The target is a DUF3873 domain-containing protein from Bacteroidota.

Target sequence: MATRMTINGVSTCTEAGTEKYEKFQTGIGRRRRTLVQYDYRHTDGELFSCVKPTLDECRAARDKWLTAKEGKEDKR

Starting nanobody binder, numbered sequentially: QLQLVESGGGLVQAGGSMRLSCAASGSISGYPMGWHRQAPGKQRELVAAIIRHNTYYDDSVKGRFTISRDNTKNTVYLQMNSLKVEDTAVYYCARESNTYYGPDYWGQGTQVTVSS

Structure prediction before any mutation:
Amino acid sequence: MATRMTINGVSTCTEAGTEKYEKFQTGIGRRRRTLVQYDYRHTDGELFSCVKPTLDECRAARDKWLTAKEGKEDKR
Amino acid sequence: QLQLVESGGGLVQAGGSMRLSCAASGSISGYPMGWHRQAPGKQRELVAAIIRHNTYYDDSVKGRFTISRDNTKNTVYLQMNSLKVEDTAVYYCARESNTYYGPDYWGQGTQVTVSS
Repeated sequence: MATRMTINGVSTCTEAGTEKYEKFQTGIGRRRRTLVQYDYRHTDGELFSCVKPTLDECRAARDKWLTAKEGKEDKR
Repeated sequence: QLQLVESGGGLVQAGGSMRLSCAASGSISGYPMGWHRQAPGKQRELVAAIIRHNTYYDDSVKGRFTISRDNTKNTVYLQMNSLKVEDTAVYYCARESNTYYGPDYWGQGTQVTVSS
């Protein structure tokens, strides 16, 4: 089944300041693992997306993205 | 019924590069897609996954392999660089799913053989 995270090629995470995520399983047997599809819509309307093994890792990646975004002014 | 067909496999020297393609018979939009591999005598394991434009890689291939997709062609790619003998395997394209049981469609596989 397709994830509920995407409609017509576009993220369903549309509200500013919100996140959406969905877990999925991949692999076979003992090599099966969980991955998390994660979207976050920042208050400026920009979308962050990633795929990580856990929600905590996704949120950590989001937080790094936010920090980089806030410090995006040229640093020389 | 969705069909997945891999191509691009073959023999390559260690250190070389190869690009695999996976053509889908229908739309794969909205689905996570993955490349898996099965070396002789080993279990099939995930190599890389792509969802929309976000990617995930197994640690053994990170930095060397790149998964990508072209939704206008319903095709997924695996660019493999700096190939090692241990990358020798049958590579399978899969449509991943959010079900408990994992991928719901598999390709037939394409052999990649890396010689030293």

All structures and effects on binding described here come from computation, not experiment.

Q: The binder's Ile51 (CDR2) rests on target Phe24, Gln37 and Val51, while its Glu96 (CDR3) touches target Phe24 and hydrogen-bonds to Thr26. With threonine in place of Ile51 and histidine in place of Glu96, would binding remain the same?

A: No, it is predicted to decrease. No reliable pose emerges, and neither mutation can be blamed alone.

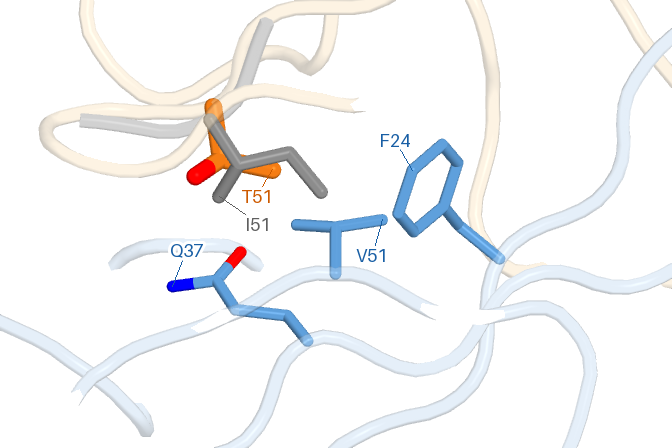
Threonine (orange) in place of Ile51 (gray), with target Phe24, Gln37 and Val51 (blue). Throughout, dashed lines are the polar contacts of just the one model drawn; the description keeps to bonds found in a majority of the models.

Q: The binder's Arg52 (CDR2) forms a salt bridge with target Asp39, hydrogen-bonds to Thr6 and Ser49, and touches Ser11. Its Ser97 (CDR3) grazes target Met1, Phe24 and Gln25. Is lysine in place of Arg52, with arginine in place of Ser97, an improvement?

A: No, it is a large predicted step backward. The pose is uncertain. Lysine may be unable to reproduce arginine's bonds, but either mutation could be responsible.

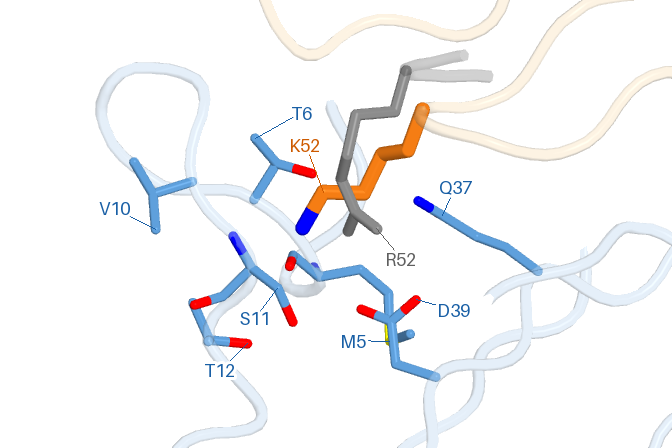
Lysine in place of Arg52, overlaid on the earlier pose, with target Thr6, Ser11 and Asp39.

Q: Can serine go in place of the binder's Arg52, the partner of target Asp39, without costing binding?

A: No, predicted binding drops. The candidate cannot be placed with confidence, but a short, neutral serine presumably forfeits the salt bridge.

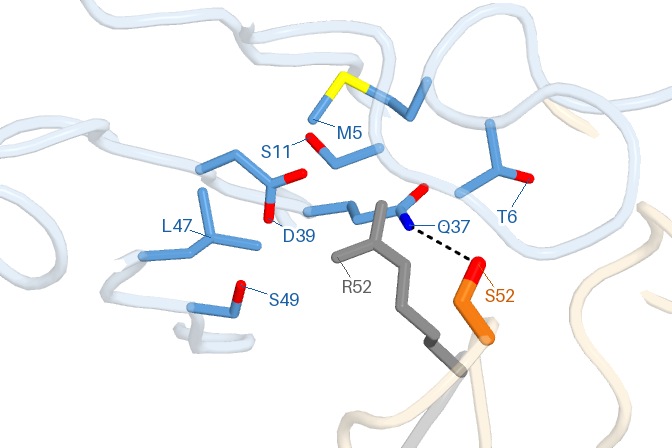
Serine in place of Arg52, with target Thr6, Asp39 and Ser49.

Q: With valine in place of the binder's Ile51, against target Phe24, Gln37 and Val51, is binding tighter or looser?

A: Tighter, by prediction, and this candidate replaces the start as the incumbent, the best design so far. Valine keeps those contacts, and binder Glu96 now also leans on target Thr26. A slightly smaller hydrophobic side chain may sit more comfortably on these strands.

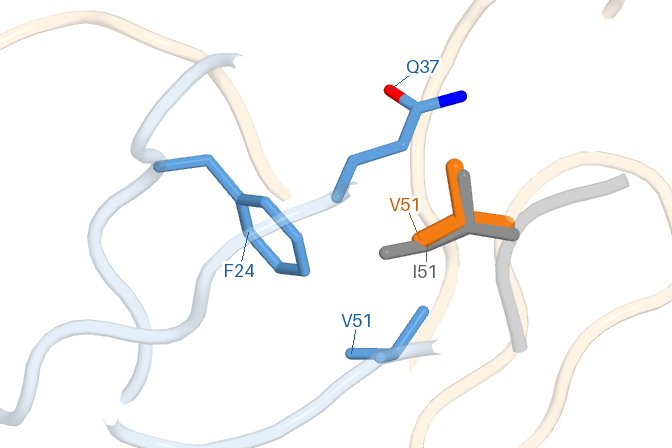
Valine in place of Ile51, with target Phe24, Gln37 and Val51.

Q: The binder's Thr55 (CDR2) only brushes target Val51. What happens with aspartate in its place?

A: Predicted binding stays put, and so does the incumbent. Aspartate makes no lasting target contact, suggesting that this position contributes little.

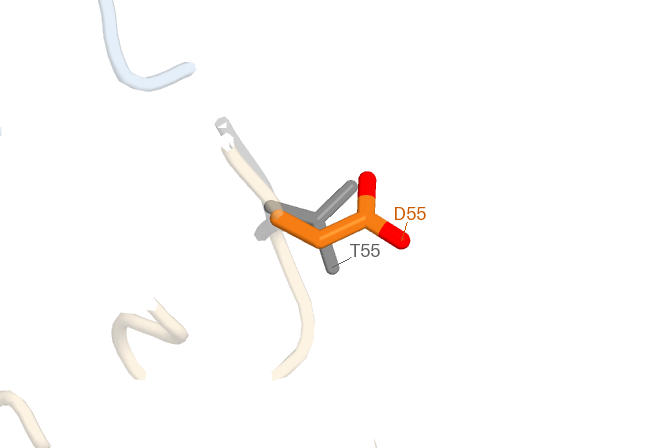
Aspartate in place of Thr55, with no target residue near enough to draw.

Q: The incumbent's Arg52 bonds to the backbone of target Met5 as well as to Thr6, Ser49 and Asp39. What, briefly, is the effect of aspartate in its place?

A: Strongly negative, in the prediction. No dependable pose results; a carboxylate here would probably repel target Asp39.

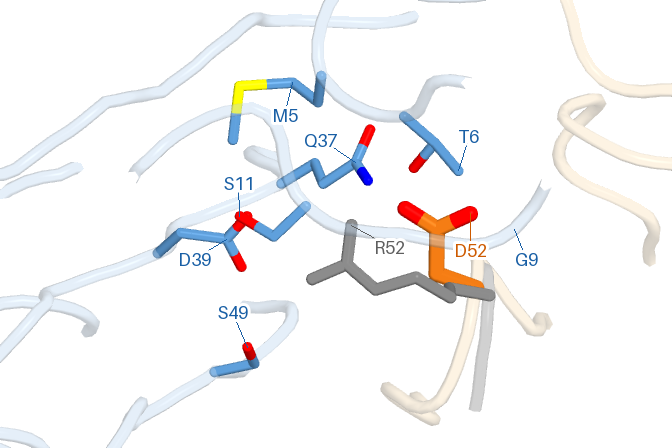
Aspartate in place of Arg52, overlaid on the earlier pose, with target Met5, Thr6, Asp39 and Ser49.

Q: The binder's Val51 meets target Phe24, Gln37 and Val51, and its Tyr100 (CDR3) skims target Gln25 and Arg32. With isoleucine in place of binder Val51 and histidine in place of Tyr100, would binding remain the same?

A: No, it is expected to decrease. Both positions keep their neighbors and binder Asn98 gains packing against target Glu22, but binder His36 and Glu96 stop packing against target Thr26. The earlier comparison at position 51 points to isoleucine, though histidine's share is unknown.

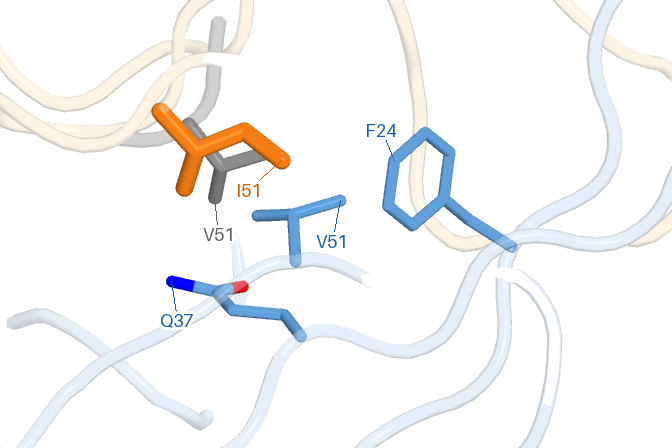
Isoleucine in place of binder Val51, with target Phe24, Gln37 and Val51.

Q: In CDR3, the binder's Glu96 lies against target Phe24 and Thr26, hydrogen-bonding to the latter, and its Asn98 bonds to target Glu22 and the Met1 backbone. Does tryptophan in place of Glu96, with serine in place of Asn98, improve on the incumbent?

A: Yes, an improvement is predicted, and both mutations carry forward. Tryptophan covers target Phe24 and Thr26 and hydrogen-bonds to the Gln25 backbone, while serine has no steady contact. Binder Tyr31 shifts from target Ala2 to Thr3, binder Pro32 leaves target Phe24, and binder His36 loses a hydrogen bond to target Thr26. A broad ring may suit this strand better than a charge, but neither mutation is tried alone.

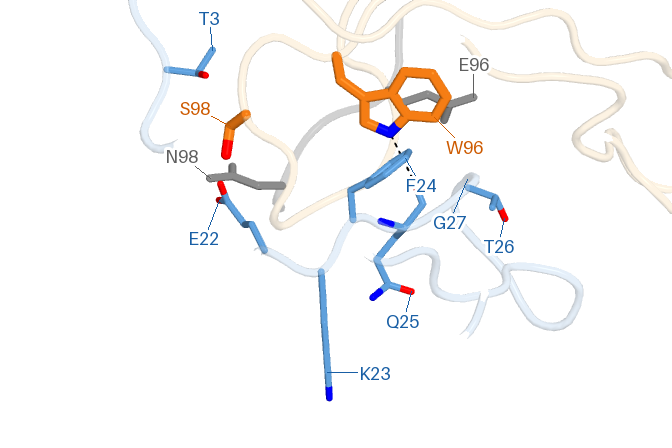
Tryptophan in place of Glu96 and serine in place of Asn98, with target Glu22, Phe24, Gln25 and Thr26.

Q: The binder's Arg52 still links target Met5, Thr6, Ser11, Asp39 and Ser49. Can lysine go in its place, as the only mutation, without costing binding?

A: No, predicted binding drops sharply. Lysine merely grazes target Thr6, Gly9 and Ser11. Binder Tyr31 also loses target Thr3, and binder Asn54 its hydrogen bond to target Ser49. Positive charge apparently cannot substitute for the reach and multiple hydrogen-bond donors of arginine.

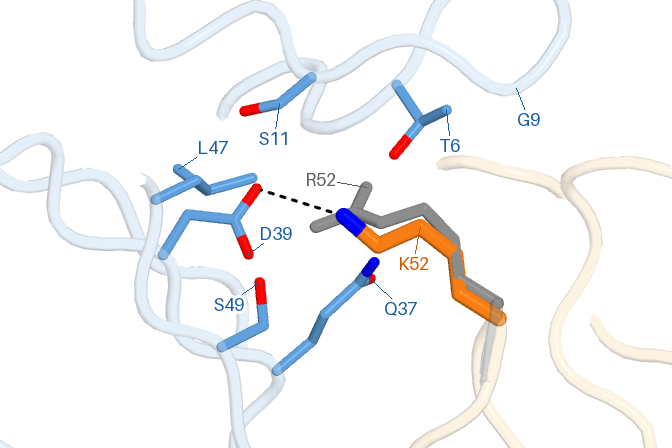
Lysine in place of Arg52, with target Thr6, Gly9, Ser11 and Asp39.

Q: With only isoleucine in place of the binder's Val51, facing target Phe24, Gln37 and Val51, is binding tighter or looser than the incumbent's?

A: Much looser, as modelled. Isoleucine touches the same residues, and binder Tyr31 loses target Thr3. Crowding by the extra carbon is plausible, but the contacts do not explain so large a drop.

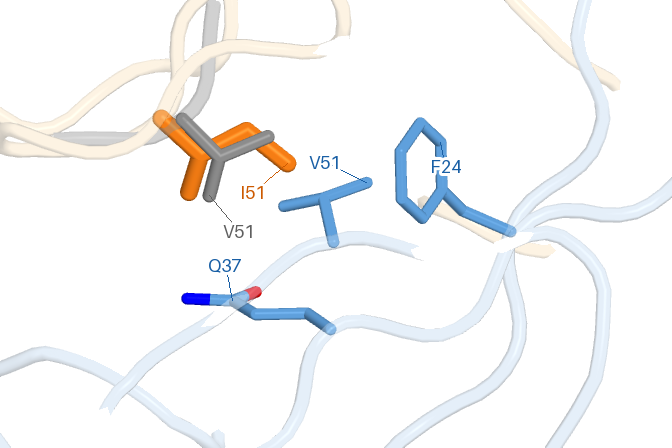
Isoleucine in place of binder Val51, beside target Phe24, Gln37 and Val51.

Q: The binder's Tyr56 (CDR2) lies on target Leu35, Val51 and Pro53, adjoining the Phe24 patch covered by binder Val51. What happens with alanine in place of binder Val51 and glutamate in place of Tyr56?

A: Predicted binding decreases greatly, with no trustworthy pose. Together the mutations probably strip hydrophobic cover from these strands and put a charge against nonpolar side chains.

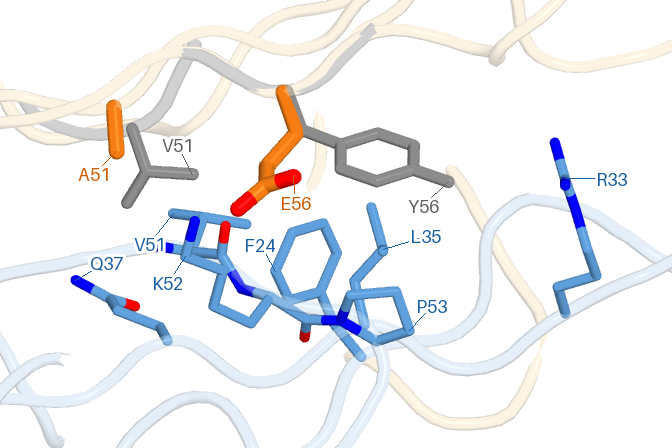
Alanine in place of binder Val51 and glutamate in place of Tyr56, overlaid on the earlier pose, with target Phe24, Leu35, Val51 and Pro53.

Q: The binder's Asn54 (CDR2) touches target Ser49 and Cys50, bonding to the Ser49 backbone. Its Thr99 (CDR3) touches target Glu22 and Phe24, bonding to Glu22. What is the effect of glycine in place of Asn54 and leucine in place of Thr99?

A: The computed effect is strongly negative, and the pose is unresolved. Glycine may loosen CDR2, and leucine lacks threonine's hydroxyl, but their effects cannot be separated.

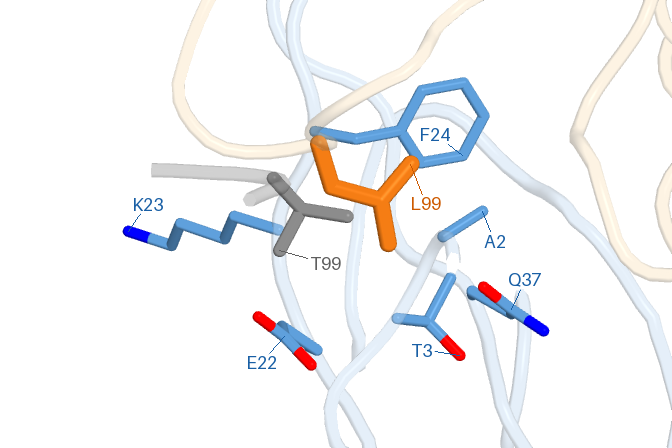
Leucine in place of Thr99, with target Glu22 and Phe24.

Q: If serine in place of Arg52, which pairs with target Asp39, were the only difference from the present incumbent, would binding remain the same?

A: No, a steep decrease is predicted. There is no convincing pose, and serine is probably too short to span arginine's partners.

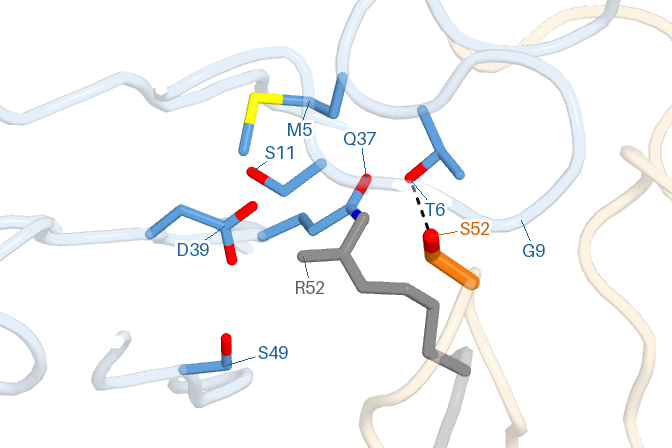
Serine in place of Arg52, with target Met5, Thr6, Asp39 and Ser49.

Q: The binder's Tyr31 (CDR1) rests on target Thr3. Is phenylalanine in its place an improvement?

A: No, predicted binding is on par, so tyrosine stays. The ring touches target Met1 instead, suggesting that the hydroxyl matters little at this end of the target chain.

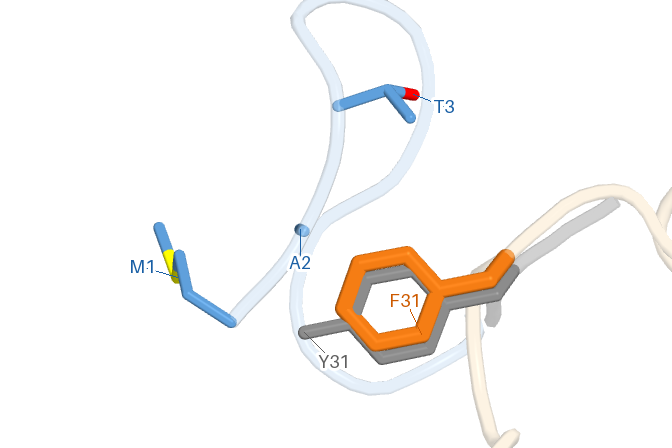
Phenylalanine in place of Tyr31, with target Met1, Ala2 and Thr3.

Q: The binder's Trp96 covers target Phe24 and Thr26 and bonds to the Gln25 backbone. Can leucine go in its place without costing binding?

A: Yes, binding is expected to hold steady, though the incumbent keeps tryptophan. Leucine retains the packing without the hydrogen bond. Binder Pro32 gains target Thr3 and Phe24, while binder Tyr31 moves from target Thr3 to Ala2. Hydrophobic contact seems to matter more here than that bond.

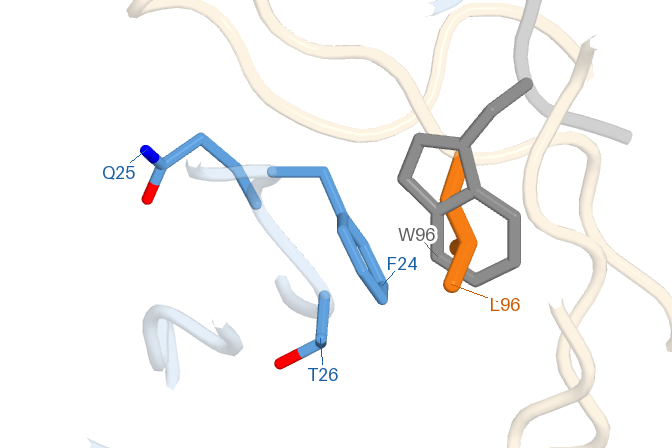
Leucine in place of Trp96, with target Phe24, Gln25 and Thr26.

Q: The binder's Asn54 sits against target Ser49 and Cys50, with a hydrogen bond to the Ser49 backbone. With alanine in its place, is binding tighter or looser?

A: Tighter, by prediction, making this candidate the incumbent. Alanine keeps both neighbors without the bond, and binder Asp58 loses its salt bridge to target Arg33. These losses do not explain the gain; perhaps a methyl group is easier to bury than an amide.

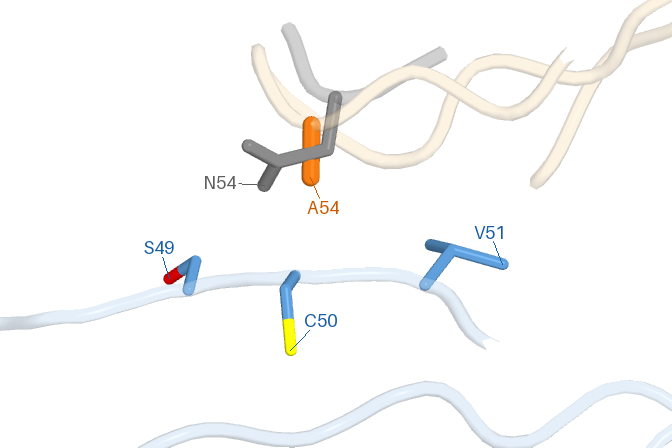
Alanine in place of Asn54, with target Ser49, Cys50 and Val51.

The best design carries Val51, Ala54, Trp96 and Ser98, and is predicted to bind far better than the start.

Final sequence: QLQLVESGGGLVQAGGSMRLSCAASGSISGYPMGWHRQAPGKQRELVAAIVRHATYYDDSVKGRFTISRDNTKNTVYLQMNSLKVEDTAVYYCARWSSTYYGPDYWGQGTQVTVSS

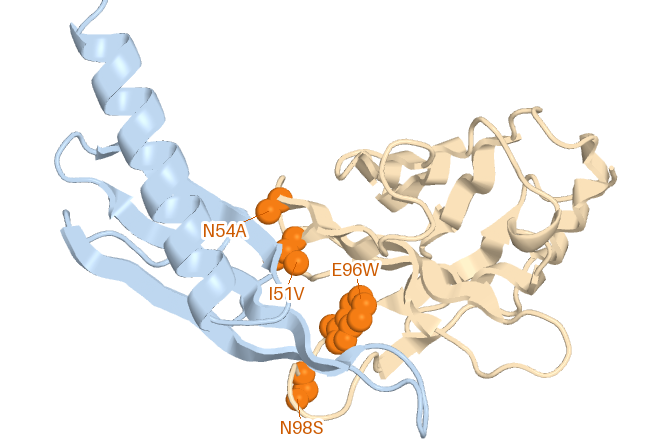
The final complex, with the target pale blue, the binder pale orange and side chains that differ from the start as orange spheres.

Above all, the predictions favor arginine at binder position 52, where it pairs with target Asp39 and hydrogen-bonds to Met5, Thr6 and Ser49. They also favor nonpolar side chains sized to the target's strands: valine at binder position 51 against target Phe24, Gln37 and Val51, alanine at 54 against target Ser49 and Cys50, and tryptophan or leucine at 96 over target Phe24 and Thr26. The binder's aromatic Tyr56 and hydrogen-bonding Thr99 look worth keeping, although each is changed only alongside another mutation. Binder positions 31 and 55 tolerate the replacements tried.

The predictions argue against lysine, serine or aspartate at binder position 52 and isoleucine at 51. They also disfavor combining alanine at 51 with glutamate at 56, or glycine at 54 with leucine at 99.